# Fitting a helical minibinder to riboflavin kinase

On riboflavin kinase from Candidatus Curtissbacteria lies a surface where a helix, a strand and several loops meet, mixing hydrophobic side chains with charged ones. An 88-residue minibinder covers it. All structures and binding outcomes here come from a structure prediction model, and none is measured in the lab.

Target sequence: MKSSPIKIRAKVVEGAGRGRRLGIPTINLDPQAAGILEEGIWVCQALFPQAFWGVLHFGPRPVFNEEEKTLEVYLFDFDKNLQVPLHLDLEVFDYIREVADFESPKKLIERIEEDIRVAKQKIKSYQIR

Starting binder: DLIDLFEELEEDIERQFKALEEEADPEERRELDEIMREWEEVARELKERIENAGRSELSIYAFIFVQLMRYVVDVIFRLWRRIGRRKR

Computed backbone of the complex, before any changes:
């Protein structure tokens, strides 16, 4: 039986609003809010009060001198005119995959497109009564 | 404008690839050449998608572009680190 989504309240970190105006659609969050969440790519929903479905990344980015985990969300159909609050309420749904390091730019893009397709399929399944 | 941003970042990446070519040994150069080839292919394809996209598609392509840029910057950074360790 599918479990209830994991509820997270996360502080939005610097730059999220400005990147959104330039068409960069990710919101960066304080990774401490993830708690014991397994690292990977997840389906999520952000609550604003409007709800926006999306994908969530939690885990390391391969950056020099950095072992810090990042927490980011990409929201489908996000209204760029909405002000992003200081804290974002999230519900984390199904796991899609682990964080991966890719051997090529082409493989990266293929996997991201797959992630989005999988997320949208799962979202449709949640909405069946 | 997303195309303008794309072109600015593309120029920065190309400058970094050129700088790496000047410092790379044969093994590093072969790896760099392969990444550069694939970068050029995917950047061209993504730019074409952006030029032909409707409004809803632009958000997805912007997300993909950001992820692509992060990936390429990471590769460039790793290569510079490897070169720095080798030259010591």
């Amino acid at each position: 039986m599918k479990s209830s989504p994991i509820k997270i309240r996360a502080k939005v970190v610097e730059g999220a609003g400005r990147g959104r105006r330039l068409g960069i659609p990710t919101i960066n969050l304080d990774p401490q809010a993830a708690g014991i969440l397994e690292e990977g790519i997840w389906v999520c929903q952000a609550l604003f009060p409007q709800a926006f479905w999306g994908v969530l990344h939690f885990g390391p980015r391969p950056v020099f001198n950095e072992e810090e985990k990042t927490l980011e969300v990409y929201l489908f159909d996000f209204d760029k005119n909405l002000q992003v609050p200081l804290h974002l309420d999230l519900e984390v749904f199904d796991y899609i995959r682990e964080v991966a390091d890719f051997e090529s730019p082409k493989k990266l893009i293929e996997r991201i497109e797959e992630d989005i397709r999988v997320a949208k399929q799962k979202i449709k399944s949640y909405q069946i009564r | 404008d997303l195309i303008d941003l794309f072109e600015e970042l593309e120029e920065d990446i190309e400058r970094q690839f050129k700088a790496l070519e000047e410092e790379a040994d044969p093994e590093e150069r072969r790896e760099l050449d392969e990444i550069m080839r694939e970068w050029e292919e995917v950047a061209r394809e993504l730019k074409e998608r952006i030029e032909n996209a409707g409004r809803s598609e632009l958000s997805i392509y912007a997300f993909i572009f950001v992820q692509l840029m992060r990936y390429v910057v990471d590769v460039i950074f790793r290569l510079w680190r490897r070169i720095g360790r080798r030259k010591r």

Each mutant is built from, and compared with, the working design, meaning the best binder so far. Mutations are always in the binder.

## 1. What do p.Ile60Val and p.Ile64Thr do?

In binder helix 3, Ile60 makes a backbone hydrogen bond to target Tyr74, and Ile64 rests against target Ile109 and Glu113.

Result: A large predicted loss, and the starting design stays. The binder can no longer be placed reliably. Polar threonine may suit the surface around target Ile109 poorly, though either mutation could be responsible.

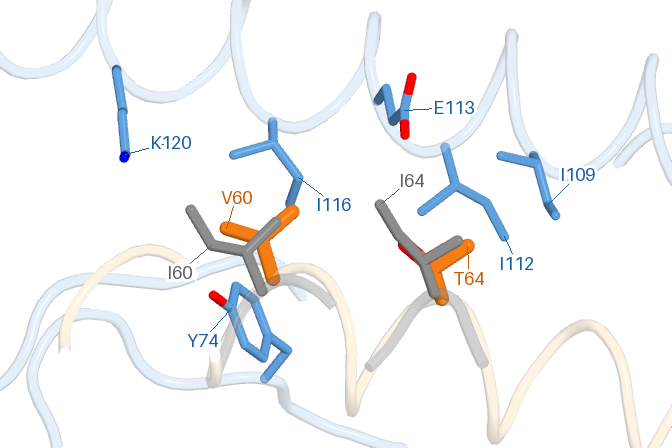
The p.Ile60Val and p.Ile64Thr sites, with old side chains gray, new ones orange, and target residues including Tyr74, Ile109 and Glu113 blue. Each close-up shows one of several predicted models, with close polar atoms joined by dashes; some don't hold up in repeat predictions, and the text doesn't count them.

## 2. How do p.Gln67Ile and p.Tyr71Gln fare?

Binder Gln67 touches target Ile112. Binder Tyr71 nestles among target Phe102, Ser104, Pro105 and Leu108, hydrogen bonding to the backbone of the first two.

Result: The pair is computed to be strongly unfavorable and is dropped. No dependable binding arrangement emerges, perhaps because glutamine cannot fill the space of an aromatic ring.

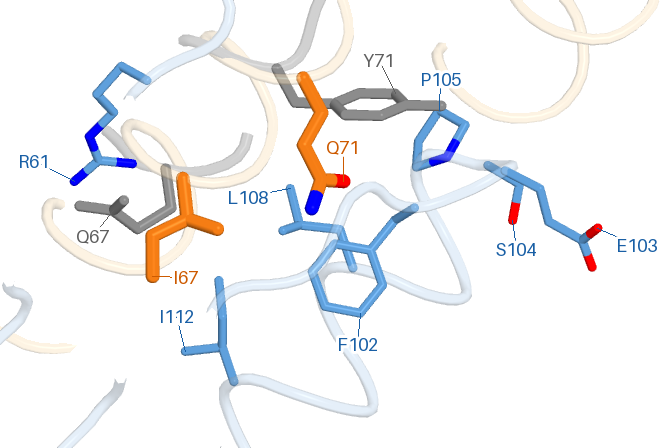
The p.Gln67Ile and p.Tyr71Gln mutant laid onto the earlier design's pose, near target Phe102, Pro105 and Ile112.

## 3. What follows from p.Leu58Gly and p.Asp74Gly?

Both remove side chains from binder helix 3. Leu58 has no steady target contact, while Asp74 lies against target Pro62.

Result: A predicted gain, and both mutations enter the working design. Binder Gly74 just grazes target Val63. Elsewhere, binder Glu38 engages target Lys106, and binder Ser56 hydrogen bonds to target Asp77. Removing a charge beside a hydrophobic loop may let the helix settle, but neither glycine is tested alone.

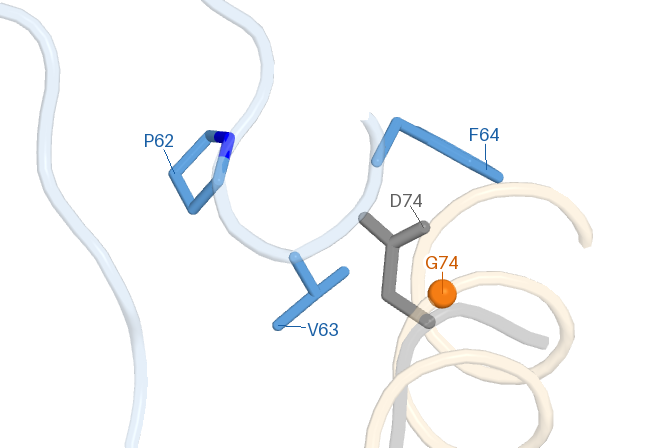
The p.Asp74Gly site beside target Pro62, Val63 and Phe64.

## 4. What about p.Ile60Leu with p.Val66Leu?

Binder Ile60 now sits against target Tyr74 and Ile116, and binder Val66 against target Ile24 and Pro25.

Result: Predicted affinity is about the same, so the working design stands. Leu60 keeps its predecessor's contacts, while Leu66 only brushes target Ile24 and Thr26. Binder Ser59 loses its hydrogen bonds to target Tyr74, and binder Phe63 leaves target Ile116. Both mutated sites seem to tolerate a similar hydrophobic residue.

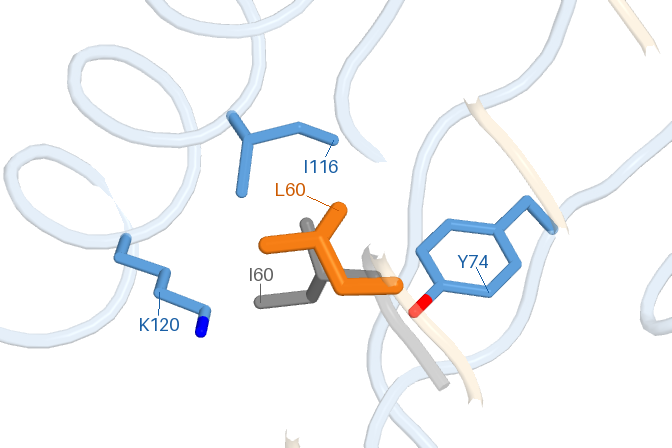
The p.Ile60Leu site with target Tyr74, Ile116 and Lys120.

## 5. How do p.Glu41Asp and p.Arg55Tyr compare?

Glu41, in binder helix 2, forms a salt bridge with target Lys106. Arg55, in helix 3, has no regular partner on the target.

Result: Little changes in predicted binding, and neither is kept. The shorter Asp41 loses the bridge, while Tyr55 hydrogen bonds to the backbone of target Phe78. These effects may cancel, or both may be minor.

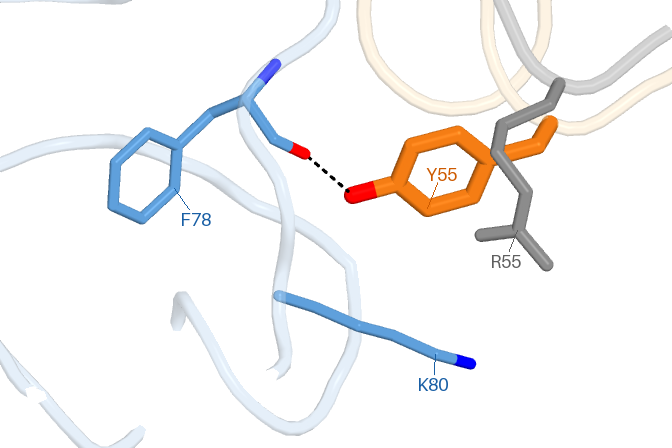
The p.Arg55Tyr site near target Phe78 and Lys80.

## 6. What happens with p.Phe6Ile and p.Phe63Tyr?

Phe6, in binder helix 1, makes no lasting target contact. Phe63, in helix 3, is surrounded by target Pro25, Thr26, Tyr74, Ile112 and Ile116.

Result: Predicted affinity is lower, and the mutant is set aside. Tyr63 keeps the last three partners but loses Pro25 and Thr26. The added hydroxyl may fit this largely nonpolar pocket poorly, although Ile6 could contribute.

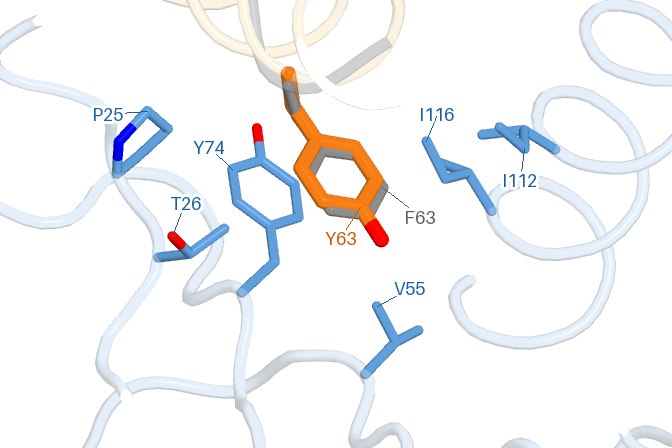
The p.Phe63Tyr site among target Pro25, Thr26, Tyr74, Ile112 and Ile116.

## 7. Where do p.Val66Trp and p.Arg78Val lead?

Binder Val66 touches target Ile24 and Pro25, and binder Arg78 makes a salt bridge with target Asp101.

Result: Computed binding holds roughly level, leaving the working design in place. Trp66 keeps both loop contacts, while Val78 gives up the bridge and skims target Val63. Binder Leu2, Leu46 and Ile64 gain packing, and binder Phe77 loses target Phe64. Position 66 appears to have room for bulk, and the new packing might offset the lost bridge.

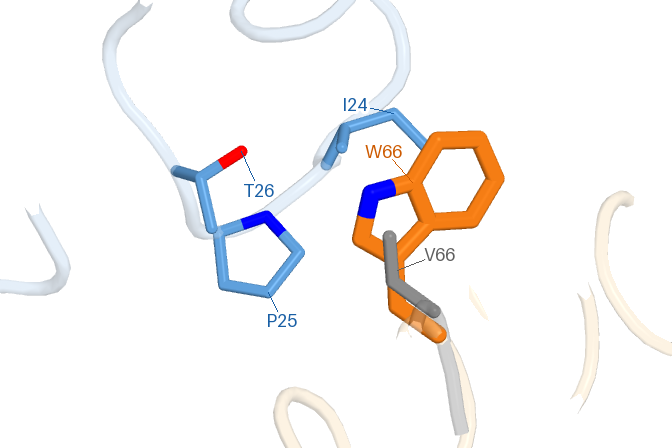
The p.Val66Trp site beside target Ile24, Pro25 and Thr26.

## 8. What does p.Ile60Val do alongside p.Phe77Tyr?

Binder Ile60 contacts target Tyr74 and Ile116. Farther along helix 3, Phe77 leans on target Phe64.

Result: There is no clear predicted gain or loss, and neither mutation is retained. Val60 keeps the backbone hydrogen bond but loses its packing, and Tyr77 still meets target Phe64. This tolerance of valine points toward p.Ile64Thr as the trouble in mutant 1, though the backgrounds differ.

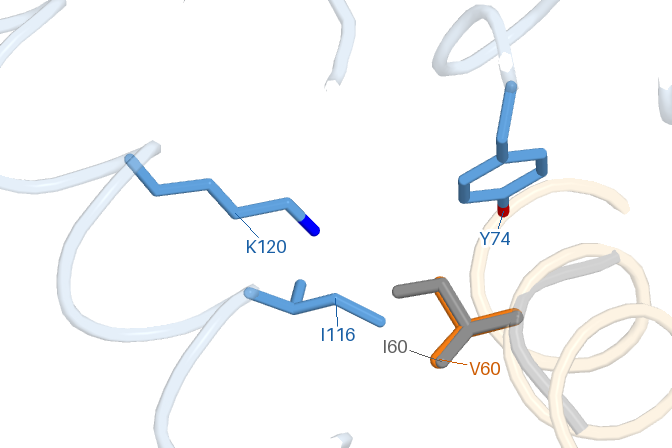
The p.Ile60Val site with target Tyr74, Ile116 and Lys120.

## 9. What is the effect of p.Ile60Phe and p.Gln67Phe?

Binder Ile60 lies against target Tyr74 and Ile116. Binder Gln67 touches target Ile112 and, in this working design, hydrogen bonds to target Arg61.

Result: Predicted affinity is far lower, and the pair is discarded. The binder's position becomes too uncertain to read contacts from. The rings may crowd the interface, and phenylalanine cannot supply glutamine's side-chain hydrogen bond.

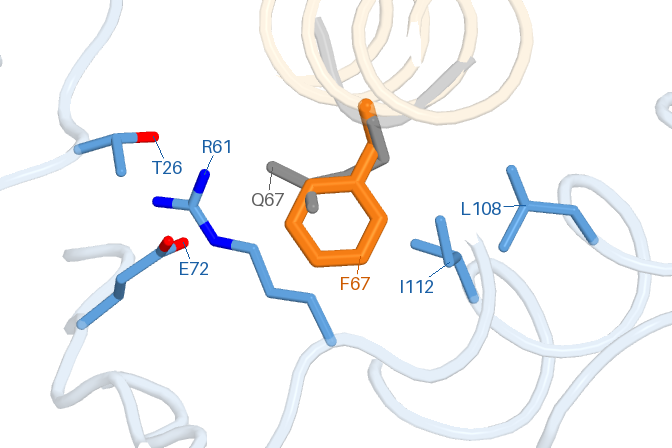
The p.Gln67Phe site near target Arg61, Glu72, Leu108 and Ile112.

## 10. How do p.Phe63Val and p.Gly74Tyr play out?

Binder Phe63 occupies the pocket between target Thr26, Tyr74 and Ile112, while binder Gly74 scarcely reaches target Val63.

Result: The mutant is computed to be highly unfavorable and is not kept. It has no trustworthy modelled placement. Valine probably underfills the pocket, and a ring at binder position 74 could collide with the neighboring target loop.

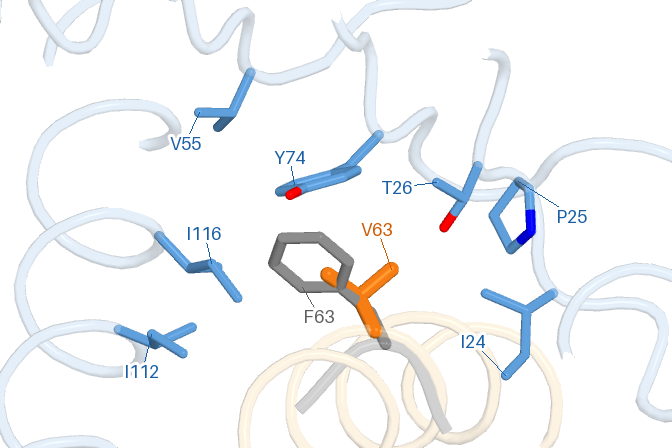
The p.Phe63Val site among target Pro25, Thr26, Tyr74, Ile112 and Ile116.

## 11. What comes of p.Gln67Leu and p.Tyr71Leu?

Both original binder residues combine packing with hydrogen bonds: Gln67 to target Arg61, and Tyr71 to the backbone of target Phe102 and Ser104.

Result: The predicted loss is large, so the working design is unchanged. No convincing complex forms in the model. Leucine's side chain cannot hydrogen bond, which may explain this. As in mutant 2, the two positions change together, so their shares are unknown.

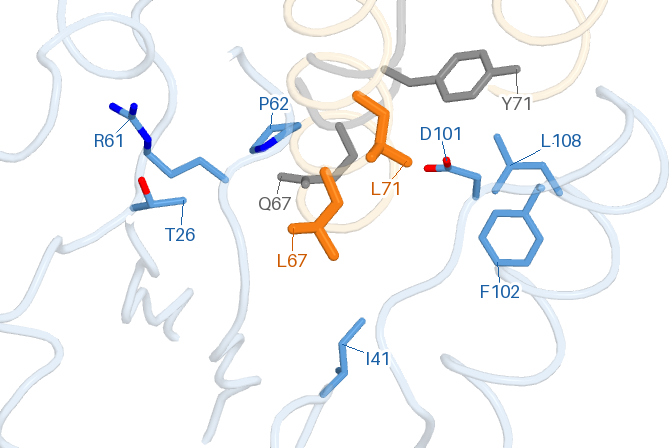
The p.Gln67Leu and p.Tyr71Leu sites with target Arg61, Phe102 and Leu108.

## 12. What do p.Ile3Arg and p.Glu14Gln change?

Ile3 and Glu14 belong to binder helix 1, and neither consistently touches the target.

Result: Predicted affinity is higher, and both join the working design. Neither new residue makes steady target contact. However, binder Leu5 now packs against target Arg21, binder Glu8 forms a salt bridge with that arginine, and binder Arg70 hydrogen bonds to the backbone of target Leu22. Binder Glu38 loses its bond to target Ser104. Helix 1 may shift, but the contacts do not show why.

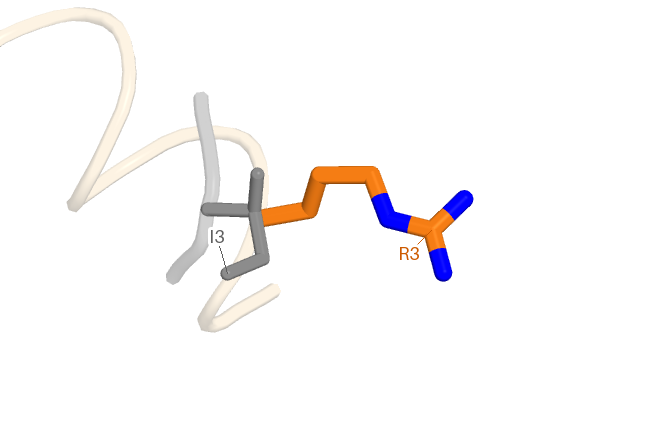
The p.Ile3Arg site, with no target residue close enough to draw.

## 13. How does the design respond to p.Lys47Glu and p.Val75His?

Lys47, in binder helix 2, has no stable target contact. Val75, in helix 3, lightly touches target Val63.

Result: A large loss is predicted, and the pair is rejected. His75 packs against target Val63, but binder Glu38 loses its packing with target Lys106, and binder Arg70 its bond to target Leu22. The bulkier histidine may nudge the binder aside, or the charge reversal may disturb helix 2.

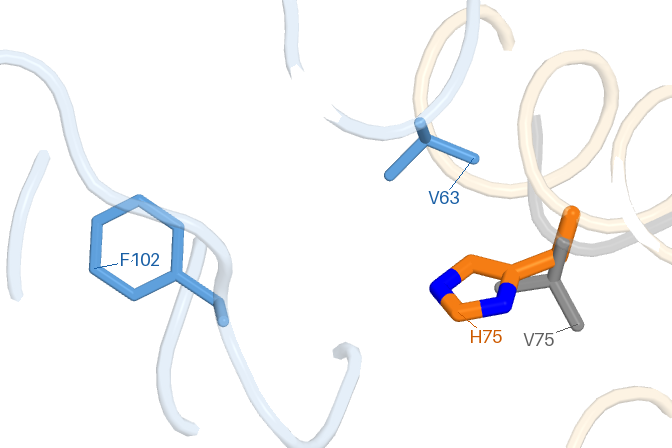
The p.Val75His site near target Val63 and Phe102.

## 14. What about p.Ser59Gly with p.Phe63Leu?

Binder Ser59 hydrogen bonds to target Tyr74 through both backbone and side chain. Binder Phe63 now contacts target Thr26, Tyr74, Ile112 and Ile116.

Result: Predicted affinity is much lower, and neither is carried forward. Gly59 retains just the backbone bond, Leu63 reaches only target Tyr74, and helix 1 lets go of target Arg21. An underfilled pocket is a plausible cause, alongside the missing serine hydroxyl.

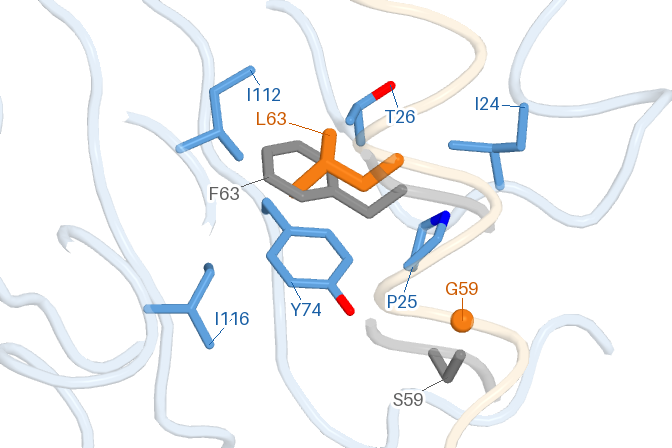
The p.Ser59Gly and p.Phe63Leu sites with target Thr26, Tyr74, Ile112 and Ile116.

## 15. What happens with p.Glu10Ala and p.Trp39Phe?

Glu10, in binder helix 1, lacks a steady target partner. Trp39, in helix 2, grazes target Pro105.

Result: This combination is computed to be unfavorable and is left behind. The contacts at both sites stay as they were, yet binder Leu5, Leu9 and Glu38 lose packing against target Arg21, Leu22 and Lys106, respectively. The effect looks indirect, perhaps arising from how the binder's helices fit together.

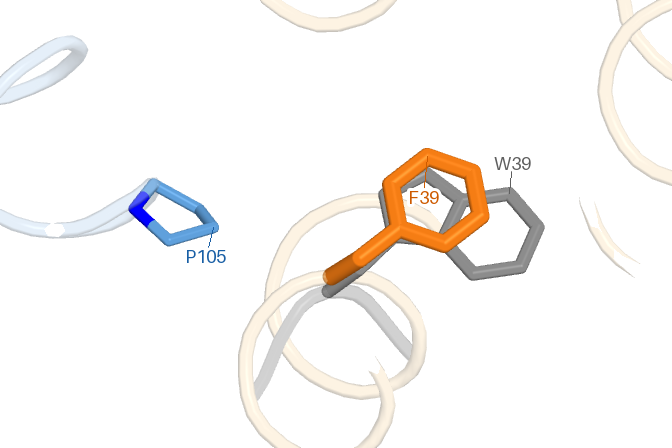
The p.Trp39Phe site beside target Pro105.

## 16. How does p.Phe63Leu fare with p.Glu7Asp?

Binder Phe63 meets target Thr26, Tyr74, Ile112 and Ile116, while Glu7, in helix 1, makes no sustained target contact.

Result: The mutant shows a large predicted loss and is dropped. Leu63 again touches only target Tyr74. Helix 1 gains some packing but loses its salt bridge to target Arg21, and binder Ser59 and Ile60 each lose a hydrogen bond to target Tyr74. Shared with mutant 14, the smaller side chain at 63 is the likeliest cause.

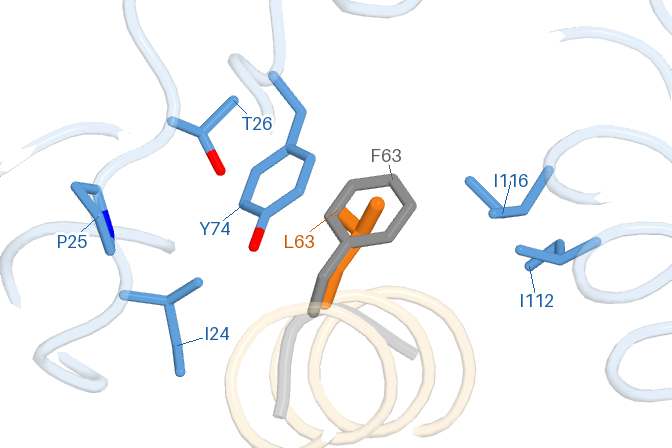
The p.Phe63Leu site among target Thr26, Tyr74, Ile112 and Ile116.

## What this target wants from a binder

The best design is mutant 12, carrying p.Ile3Arg, p.Glu14Gln, p.Leu58Gly and p.Asp74Gly. Its predicted affinity is higher than the starting binder's, and its interface is modelled with confidence.

Final binder: DLRDLFEELEEDIQRQFKALEEEADPEERRELDEIMREWEEVARELKERIENAGRSEGSIYAFIFVQLMRYVVGVIFRLWRRIGRRKR

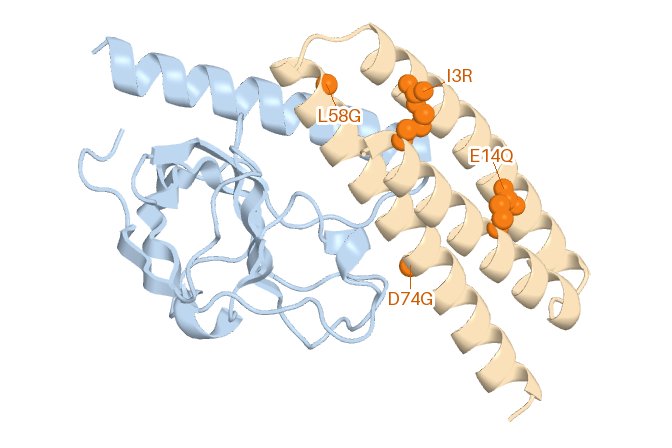
The whole final complex, with the target pale blue, the binder pale orange and side chains that differ from the start as orange spheres.

The predictions favor an interface built on binder helix 3. They prefer phenylalanine at 63, against target Tyr74, Ile112 and Ile116: mutants with tyrosine, leucine or valine there all show predicted losses. They also favor keeping hydrophobic Ile64 and the combination of Gln67 and Tyr71, whose ring packs while its hydroxyl can bond to target backbone. Since every mutant changes two residues, these assignments are inferences.

Around that core, the favored design has glycine at binder position 74, beside the target's Pro62 to Phe64 loop, and helix 1 resting on target Arg21 and Leu22. There is more freedom at binder positions 60 (isoleucine, leucine or valine), 66 (small or large hydrophobic residues) and 77 (phenylalanine or tyrosine). The salt bridges from binder Glu41 and Arg78 each appear dispensable in the pairings tried.

The predictions argue against shrinking the core side chains or removing their hydrogen bonds. They also suggest caution over adding bulk at binder positions 74 and 75, and over assuming that a residue with little target contact is free to change.